Antibody replacements against a heavy-metal-associated domain

The target is a heavy-metal-associated domain-containing protein from Methanosarcinaceae.

Target sequence: MTEDTIRIEGMACGHCQATVDKAIKSVNGVQDVNVDLENKQATVTYDPATASLDEIKSAVSNAGYTVVE

Starting antibody Fv, with heavy (HC) and light (LC) chains each numbered sequentially: VH: EVQLQQSGPELVKPGASVKISCKASGYTFTNSRINWMKQSPEKSLEWIGEIGSGNGIRTDNQKFKAKATLTVDKSSSTAYMQLKSLTSEDSAVYYCARISMDYWGQGTSVTVSS VL: DIVLTQSPASLAVSLGQRATISCRASESLLYKNNNFLQWYQQKPGQPPKVLIYAAKLLQSGVPARFSGSGSGTDFSLNIHPVEEDDIAMYFCQQDKDDVYTFGGGTKLEIK

Here is the predicted structure of the unmutated complex.
């Protein structure tokens, strides 16, 4: 298992935490997600043989938020 | 650049219907949600509902369920709100906004004249 | 529906002073250590703009002179120092319930 943190802009709502959490968890191979509204980031634990960081970032972008590179 | 471009102002007679469009650009529309708000001339804001851009599933404010129909067209990245059986109480500025309400359309004025 | 009551309806503040706007919810907006309350600014002819989300968190690009405080049912927006650019309507909004609701608004003027 690998743990990575991605920076996310556009989380300007109370319910944004749950929305981003759900989007990341929909990626096959993701085990755990911690969305931090205050620090504008998500910490993701995933199996690198099954999921990639690029897939996780794409799931966030597809949910309508901006991943900061 | 994220943008929500709404259709232009509407002047209509009582009993008519209008369909307001909200065209999204600068972000991935298909897995997001669009919110709709009404702002009356006295500035009060009311949430009308939310629609999933990809799945078309609505969450409605019950107050507006009979008045407003929300739809999406994924191929044009456009959300729509149809208002029916218009009365003077429906005269307002209507806004769309994306999921976090961090970007709002410019507003569409609807005026129902007797 | 959760009712949000803003006070005052209008206030006038001198440039450089502190403005405080209150929002009270008819039921707690706190759930799992997160307060489901936003603050918006609306200038004439423009859509609302989010300033503060989750009660206390500053939106990207918003000046640090805006701050939010409170938890549960009682919340405040603080503007210090007040600048000419701050003349606007201010709204609180909750997103805890299935039906989002807004406060009645507060008009800020410079005296």
């Amino acid at each position: 298992m690998t743990e990575d943190t991605i920076r996310i802009e556009g989380m300007a709502c109370g319910h944004c935490q749950a929305t981003v959490d759900k989007a990341i968890k929909s990626v096959n191979g993701v085990q755990d997600v911690n969305v931090d509204l205050e620090n504008k980031q998500a910490t993701v634990t995933y199996d690198p043989a099954t999921a990639s960081l690029d897939e996780i970032k794409s799931a966030v972008s597809n949910a309508g938020y901006t991943v900061v590179e | 650049e994220v943008q929500l471009q709404q259709s232009g102002p509407e002047l209509v007679k009582p009993g008519a219907s209008v369909k307001i469009s909200c065209k999204a650009s600068g972000y991935t529309f298909t897995n997001s949600r669009i919110n709709w708000m009404k702002q009356s001339p006295e500035k009060s804001l009311e949430w009308i509902g939310e629609i999933g851009s990809g799945n078309g599933i609505r969450t409605d404010n019950q107050k507006f369920k009979a008045k407003a129909t929300l739809t999406v067209d994924k191929s044009s990245s456009t959300a729509y709100m149809q208002l029916k059986s218009l009365t003077s109480e429906d005269s307002a500025v209507y806004y769309c906004a994306r999921i976090s309400m961090d970007y709002w359309g410019q507003g569409t004025s609807v005026t129902v004249s007797s | 529906d959760i009712v949000l009551t803003q006070s005052p309806a209008s206030l006038a503040v001198s440039l450089g002073q502190r403005a405080t706007i209150s929002c009270r919810a008819s039921e707690s907006l706190l759930y799992k250590n997160n307060n489901f309350l936003q603050w918006y600014q609306q200038k004439p002819g423009q859509p609302p703009k989010v300033l503060i989300y989750a009660a206390k968190l500053l939106q990207s690009g918003v000046p640090a002179r805006f701050s939010g405080s409170g938890s549960g049912t009682d919340f405040s927006l603080n503007i210090h120092p007040v600048e000419e650019d701050d003349i606007a309507m201010y709204f609180c909004q909750q997103d805890k319930d299935d039906v989002y609701t807004f406060g009645g608004g507060t008009k800020l003027e410079i005296k």

All structures and binding outcomes here come from computation, not measurement.

Q: Is HC G56I + LC L57Y a predicted upgrade over the starting antibody for binding?

A: Yes, a large one, and this mutant becomes the parent sequence. In CDR-L2, LC Y57 rests against target L37 and E38, as the leucine does, while nearby LC Y53 and Q59 gain contacts with target K40. HC position 56, in CDR-H2, makes no lasting contact as either glycine or isoleucine. Neither replacement can be credited alone.

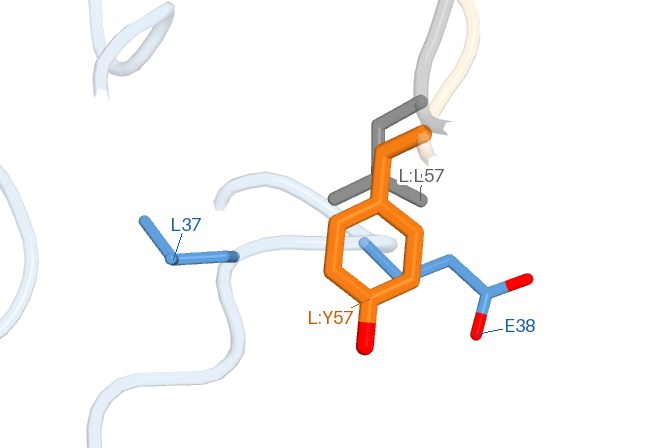
LC L57Y, with the old side chain in gray, the new one in orange, and target L37 and E38 in blue. Each close-up shows one of several predicted models, with close polar atoms joined by dashes; some don't hold up in repeat predictions, and the text doesn't count them.

Q: Is the HC S32L mutant predicted to strengthen or weaken binding?

A: It is predicted to strengthen it, and the replacement is carried forward. This CDR-H1 position gives up a backbone hydrogen bond with target N62, but HC T28 and T30 gain hydrogen bonds to target T66 and S61, respectively. The leucine has no consistent contact of its own, so it may help by reshaping the loop.

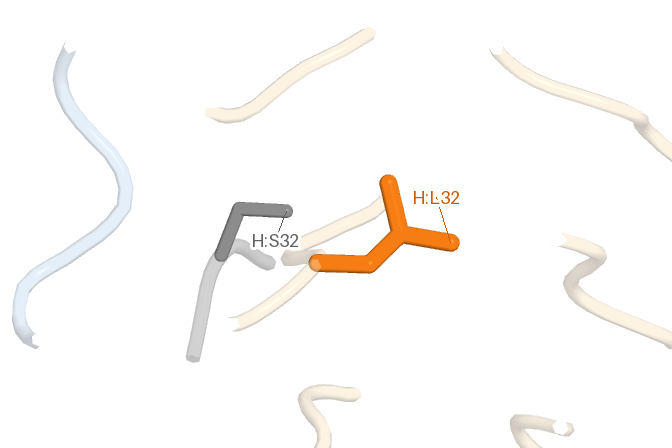
HC S32L, with the old binder laid onto the new pose and no target residue near enough to draw.

Q: Does HC T30L + HC S100L improve predicted recognition of the target?

A: No, it worsens sharply, and the antibody cannot be placed reliably. In the parent sequence, HC T30 hydrogen-bonds to target S61, while HC S100 in CDR-H3 bonds to the target G10 backbone and nestles against A12 and C13. Leucine removes a hydroxyl and adds bulk at each site, and either replacement could be responsible.

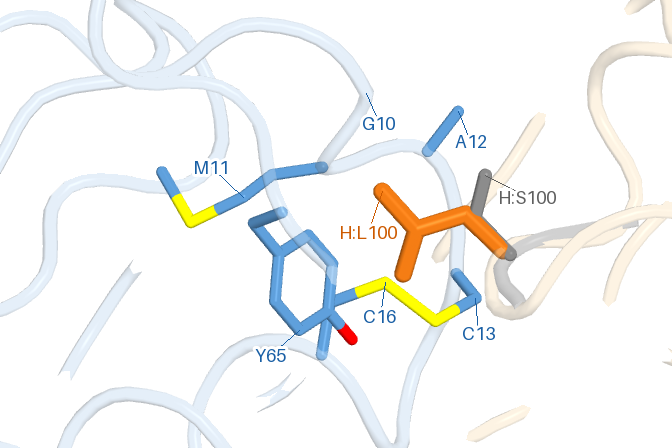
HC S100L laid onto the earlier pose, near target G10, A12 and C13.

Q: Is LC Q38K expected to be an upgrade over the parent sequence?

A: No, it is a large predicted downgrade. LC Q38 touches target C13 and hydrogen-bonds to the G14 backbone. Lysine bonds to the target A12 backbone instead, the pose shifts, and HC S100 loses contact with target A12 and C13. A neutral amide seems to fit here better than a longer, charged side chain.

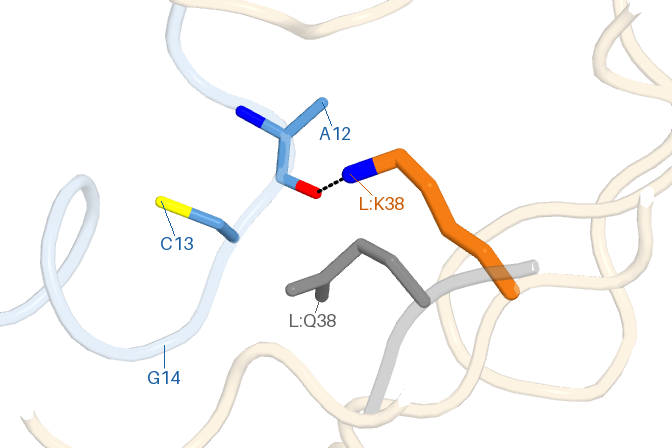
LC Q38K beside target A12, C13 and G14.

Q: Is LC Y53R + LC S60T predicted to strengthen or weaken binding?

A: It is predicted to weaken it greatly, leaving no dependable pose. Although LC Y53 is a framework residue, it lies against target A12, L37 and K40, hydrogen-bonding to K40 and the L37 backbone. LC S60 only grazes target K40. That makes losing the tyrosine the likelier cause, though this pair cannot establish it.

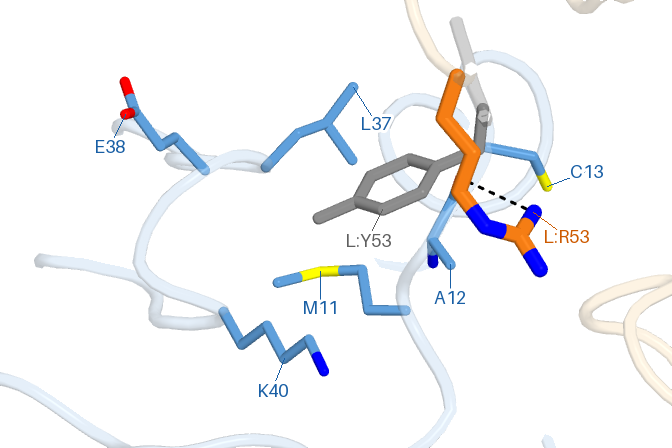
LC Y53R among target residues including A12, L37 and K40.

Q: Does HC N31S + LC Y57I confer better modelled recognition?

A: No, modelled recognition worsens. HC S31 preserves the asparagine's packing and hydrogen bond with target N62. LC I57 keeps target E38 but loses L37, and the hydrogen bonds from LC Q59 to target K40 and LC Y100 to target H15 disappear. Poorer coverage of L37 may contribute, but the replacements are not separated.

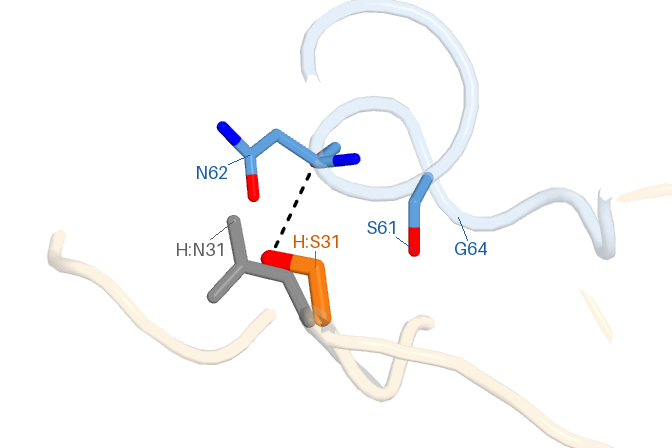
HC N31S near target S61, N62 and G64.

Q: Is LC Y53R alone a predicted upgrade for binding?

A: No, it is a steep downgrade, again without a reliable pose, so this replacement does the damage even without LC S60T. Arginine removes the ring that lies against target A12 and L37 and brings positive charge near target K40. Lost packing and repulsion are both plausible causes.

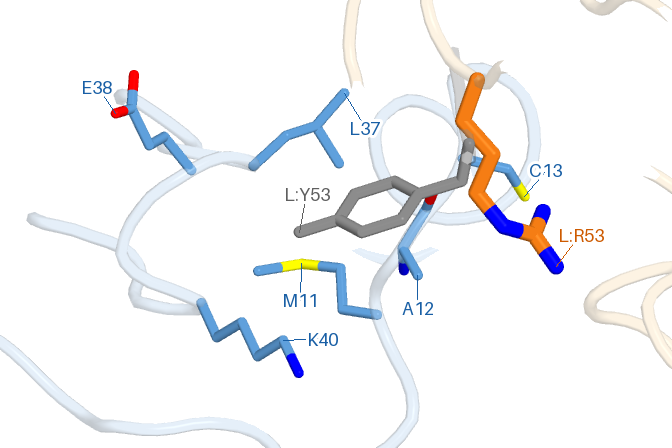
LC Y53R with nearby target residues, including A12, L37 and K40.

Q: Is LC Y53F + LC Y57R expected to strengthen or weaken binding?

A: It is expected to weaken it considerably. LC F53 contacts target A12, C13 and L37 but lacks the hydroxyl for bonding to L37 and K40. LC R57 still touches target L37 and E38, though it forms no salt bridge. The LC Q59 and Y100 hydrogen bonds also go. The missing hydroxyl may matter, but so may the arginine.

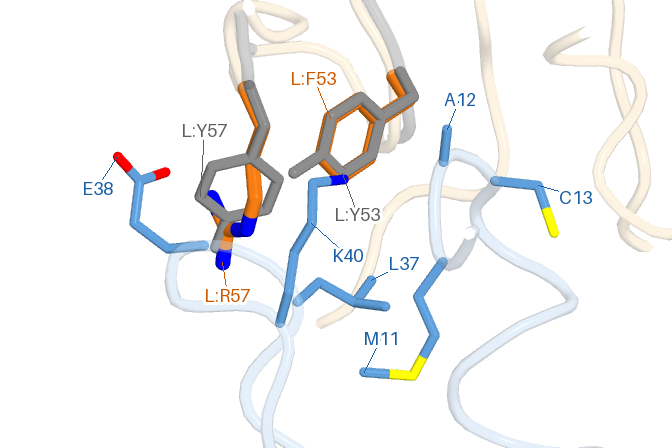
LC Y53F + LC Y57R near target A12, C13, L37, E38 and K40.

Q: Does HC I56G + LC F36A improve predicted recognition?

A: No, it becomes much worse. Restoring HC G56 removes a faint touch on target N62, and alanine in CDR-L1 loses the phenylalanine's packing against target G14 and H15. The antibody shifts, breaking the HC T28 and T30 hydrogen bonds and bringing LC K32 near the likewise positive target K25. Either replacement could drive that movement.

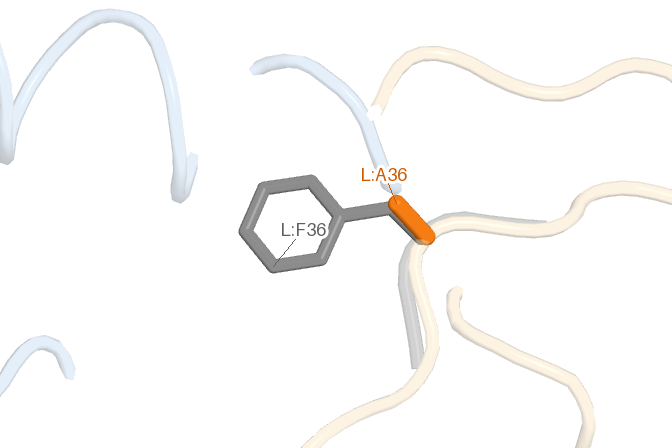
LC F36A, with the old binder overlaid on the new pose and no target residue close enough to show.

Q: Is LC Y53W a computed upgrade over the parent sequence?

A: No, it is a large downgrade. Tryptophan contacts target A12, C13, L37 and K40 but makes none of the tyrosine's hydrogen bonds. LC Y57 also loses target L37, and LC Q59 its bond to target K40. A bigger aromatic surface apparently cannot substitute for a well-placed hydroxyl.

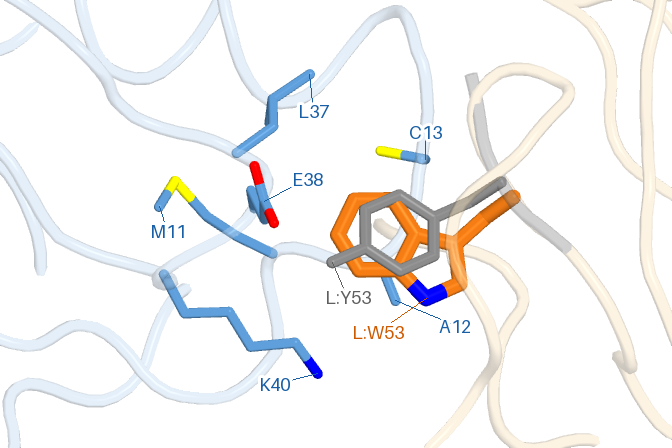
LC Y53W beside target A12, C13, L37 and K40.

Q: Is HC D102E + LC Y57H predicted to strengthen or weaken binding?

A: It is predicted to weaken it markedly. In CDR-H3, the longer HC E102 trades contact with target A12 for G10 while remaining near the similarly negative E9. LC H57 touches target E38 but no longer L37, and LC Y100 loses its bond to target H15. The pair seems to disturb packing without relieving repulsion.

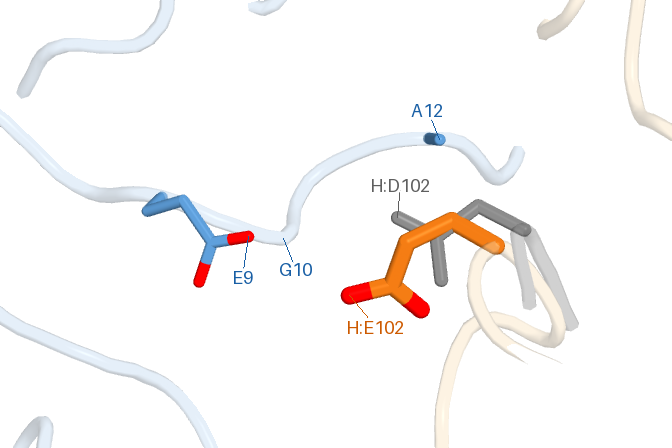
HC D102E near target E9, G10 and A12.

Q: Does LC Y57E confer improved recognition in the prediction?

A: No, predicted recognition falls sharply, and no trustworthy pose emerges. The parent's tyrosine covers target L37 and E38. Glutamate would offer the leucine less nonpolar surface and set a negative charge beside E38, which probably explains the loss.

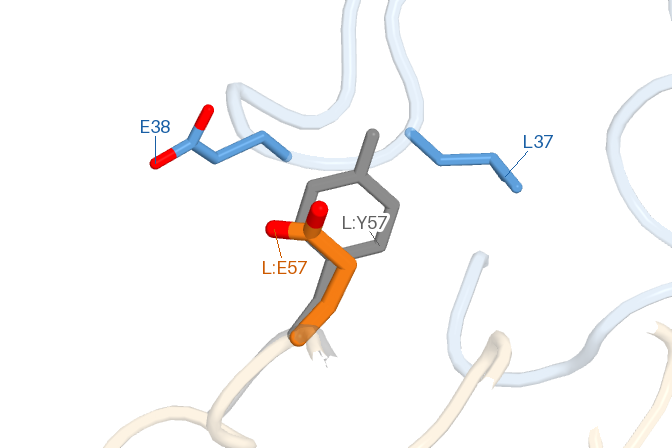
LC Y57E laid onto the earlier pose, beside target L37 and E38.

Q: Is HC I99L + LC Y57L a predicted upgrade for binding?

A: No, it is a sideways move, and the parent sequence stays. HC L99 in CDR-H3 keeps contact with target Y65, adding G64 and a backbone hydrogen bond to H15. The restored LC L57 covers target L37 and E38, although LC Q59 loses its bond to target K40. Either leucine serves about as well as tyrosine here, or the two replacements offset each other.

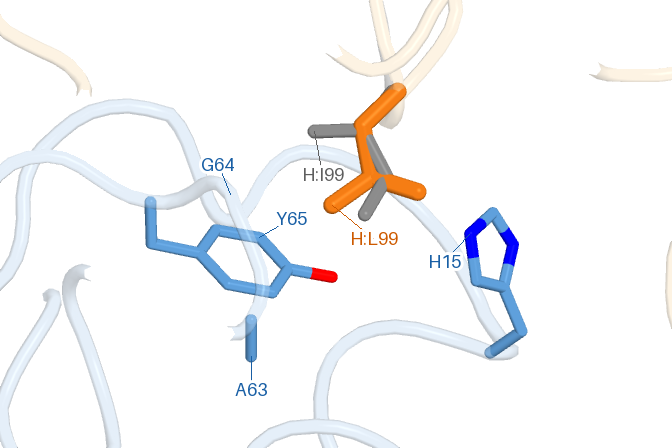
HC I99L with target H15, A63, G64 and Y65.

Q: Is the LC D95E mutant expected to strengthen or weaken binding?

A: It is expected to weaken it. LC D95 in CDR-L3 hydrogen-bonds to the backbone of target G14 and H15 and to the H15 side chain. Glutamate keeps the bond to G14 but merely touches H15, and LC N34 and Q38 lose their bonds to target G14. Since the charge is unchanged, the extra length is the likely problem.

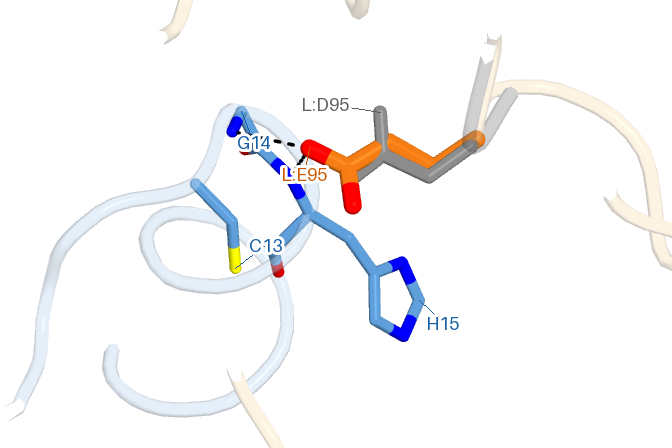
LC D95E beside target C13, G14 and H15.

Q: Does HC F29L + HC S100K improve modelled recognition?

A: No, it worsens greatly, with no reliable placement of the antibody. HC F29 only brushes target S61, G64 and Y65, though its ring may support CDR-H1. Lysine may be too large for the space HC S100 occupies beside target G10, A12 and C13. That fits the earlier HC S100L mutant, but both include a second replacement.

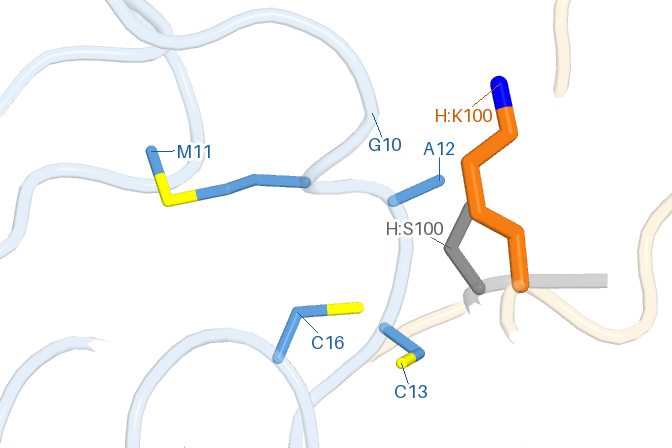
HC S100K near target G10, M11, A12, C13 and C16.

Q: Is HC N55P + LC F36G a predicted upgrade over the parent sequence?

A: Yes, it is an upgrade, and both replacements are kept. HC position 55 in CDR-H2 has no lasting contact before or after. LC G36 gives up the ring's packing on target G14 and H15 and only skims G14. Elsewhere, LC Y31 meets target A18, LC K32 forms a salt bridge with target D21, and HC I99 reaches target G64, while HC T30 loses its bonds to target S61. Glycine may let CDR-L1 settle differently, and proline may stiffen CDR-H2. Because LC F36A comes with a different partner, the contrast does not show that glycine beats alanine.

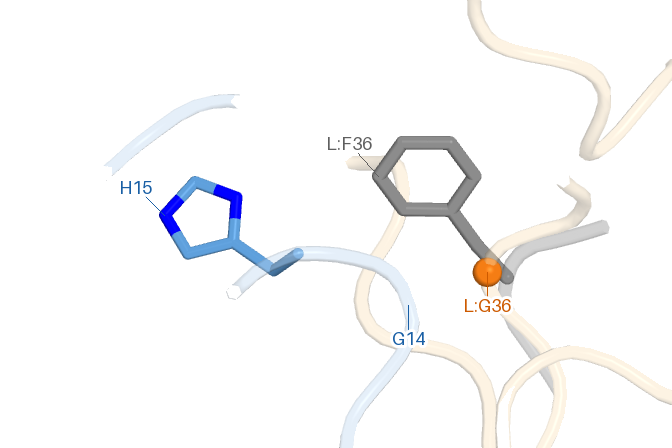
LC F36G beside target G14 and H15.

This mutant is the best overall, with far better predicted binding than the start and a confidently modelled interface. It carries HC S32L + HC N55P + HC G56I + LC F36G + LC L57Y.

Final sequence: VH: EVQLQQSGPELVKPGASVKISCKASGYTFTNLRINWMKQSPEKSLEWIGEIGSGPIIRTDNQKFKAKATLTVDKSSSTAYMQLKSLTSEDSAVYYCARISMDYWGQGTSVTVSS VL: DIVLTQSPASLAVSLGQRATISCRASESLLYKNNNGLQWYQQKPGQPPKVLIYAAKYLQSGVPARFSGSGSGTDFSLNIHPVEEDDIAMYFCQQDKDDVYTFGGGTKLEIK

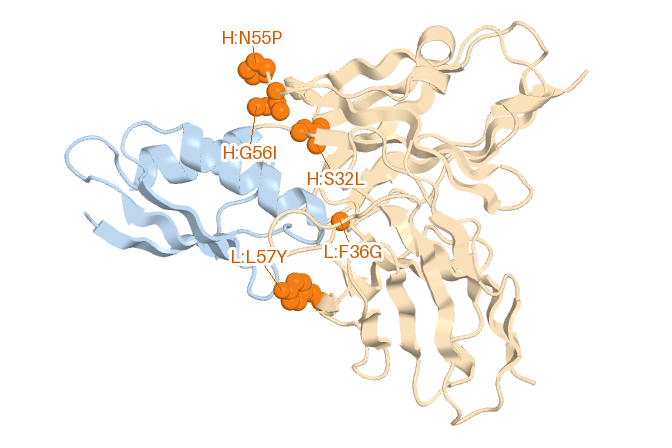
The final complex, with the target in pale blue, the antibody in pale orange, and side chains that differ from the start as orange spheres.

The predictions favor precisely sized polar side chains along the target backbone from G10 to H15: an amide at LC Q38, a short acid at LC D95 and probably a small hydroxyl at HC S100. Around target L37, E38 and K40, they favor both the ring and the hydroxyl of LC Y53, with tyrosine or perhaps leucine at LC position 57 to cover L37.

Along target S61 to T66, the favored design uses hydrogen bonds from HC T28, N31 and R33 and nonpolar packing from HC I56 and I99. Positive HC R98 and LC K32 pair with target E9 and D21, respectively. Residues with little direct contact can also help, as HC L32 does, possibly through loop shape.

The predictions argue against lengthening the side chains that meet the target's G10 to H15 stretch, giving up LC Y53, or introducing like charges beside target K40 and E38.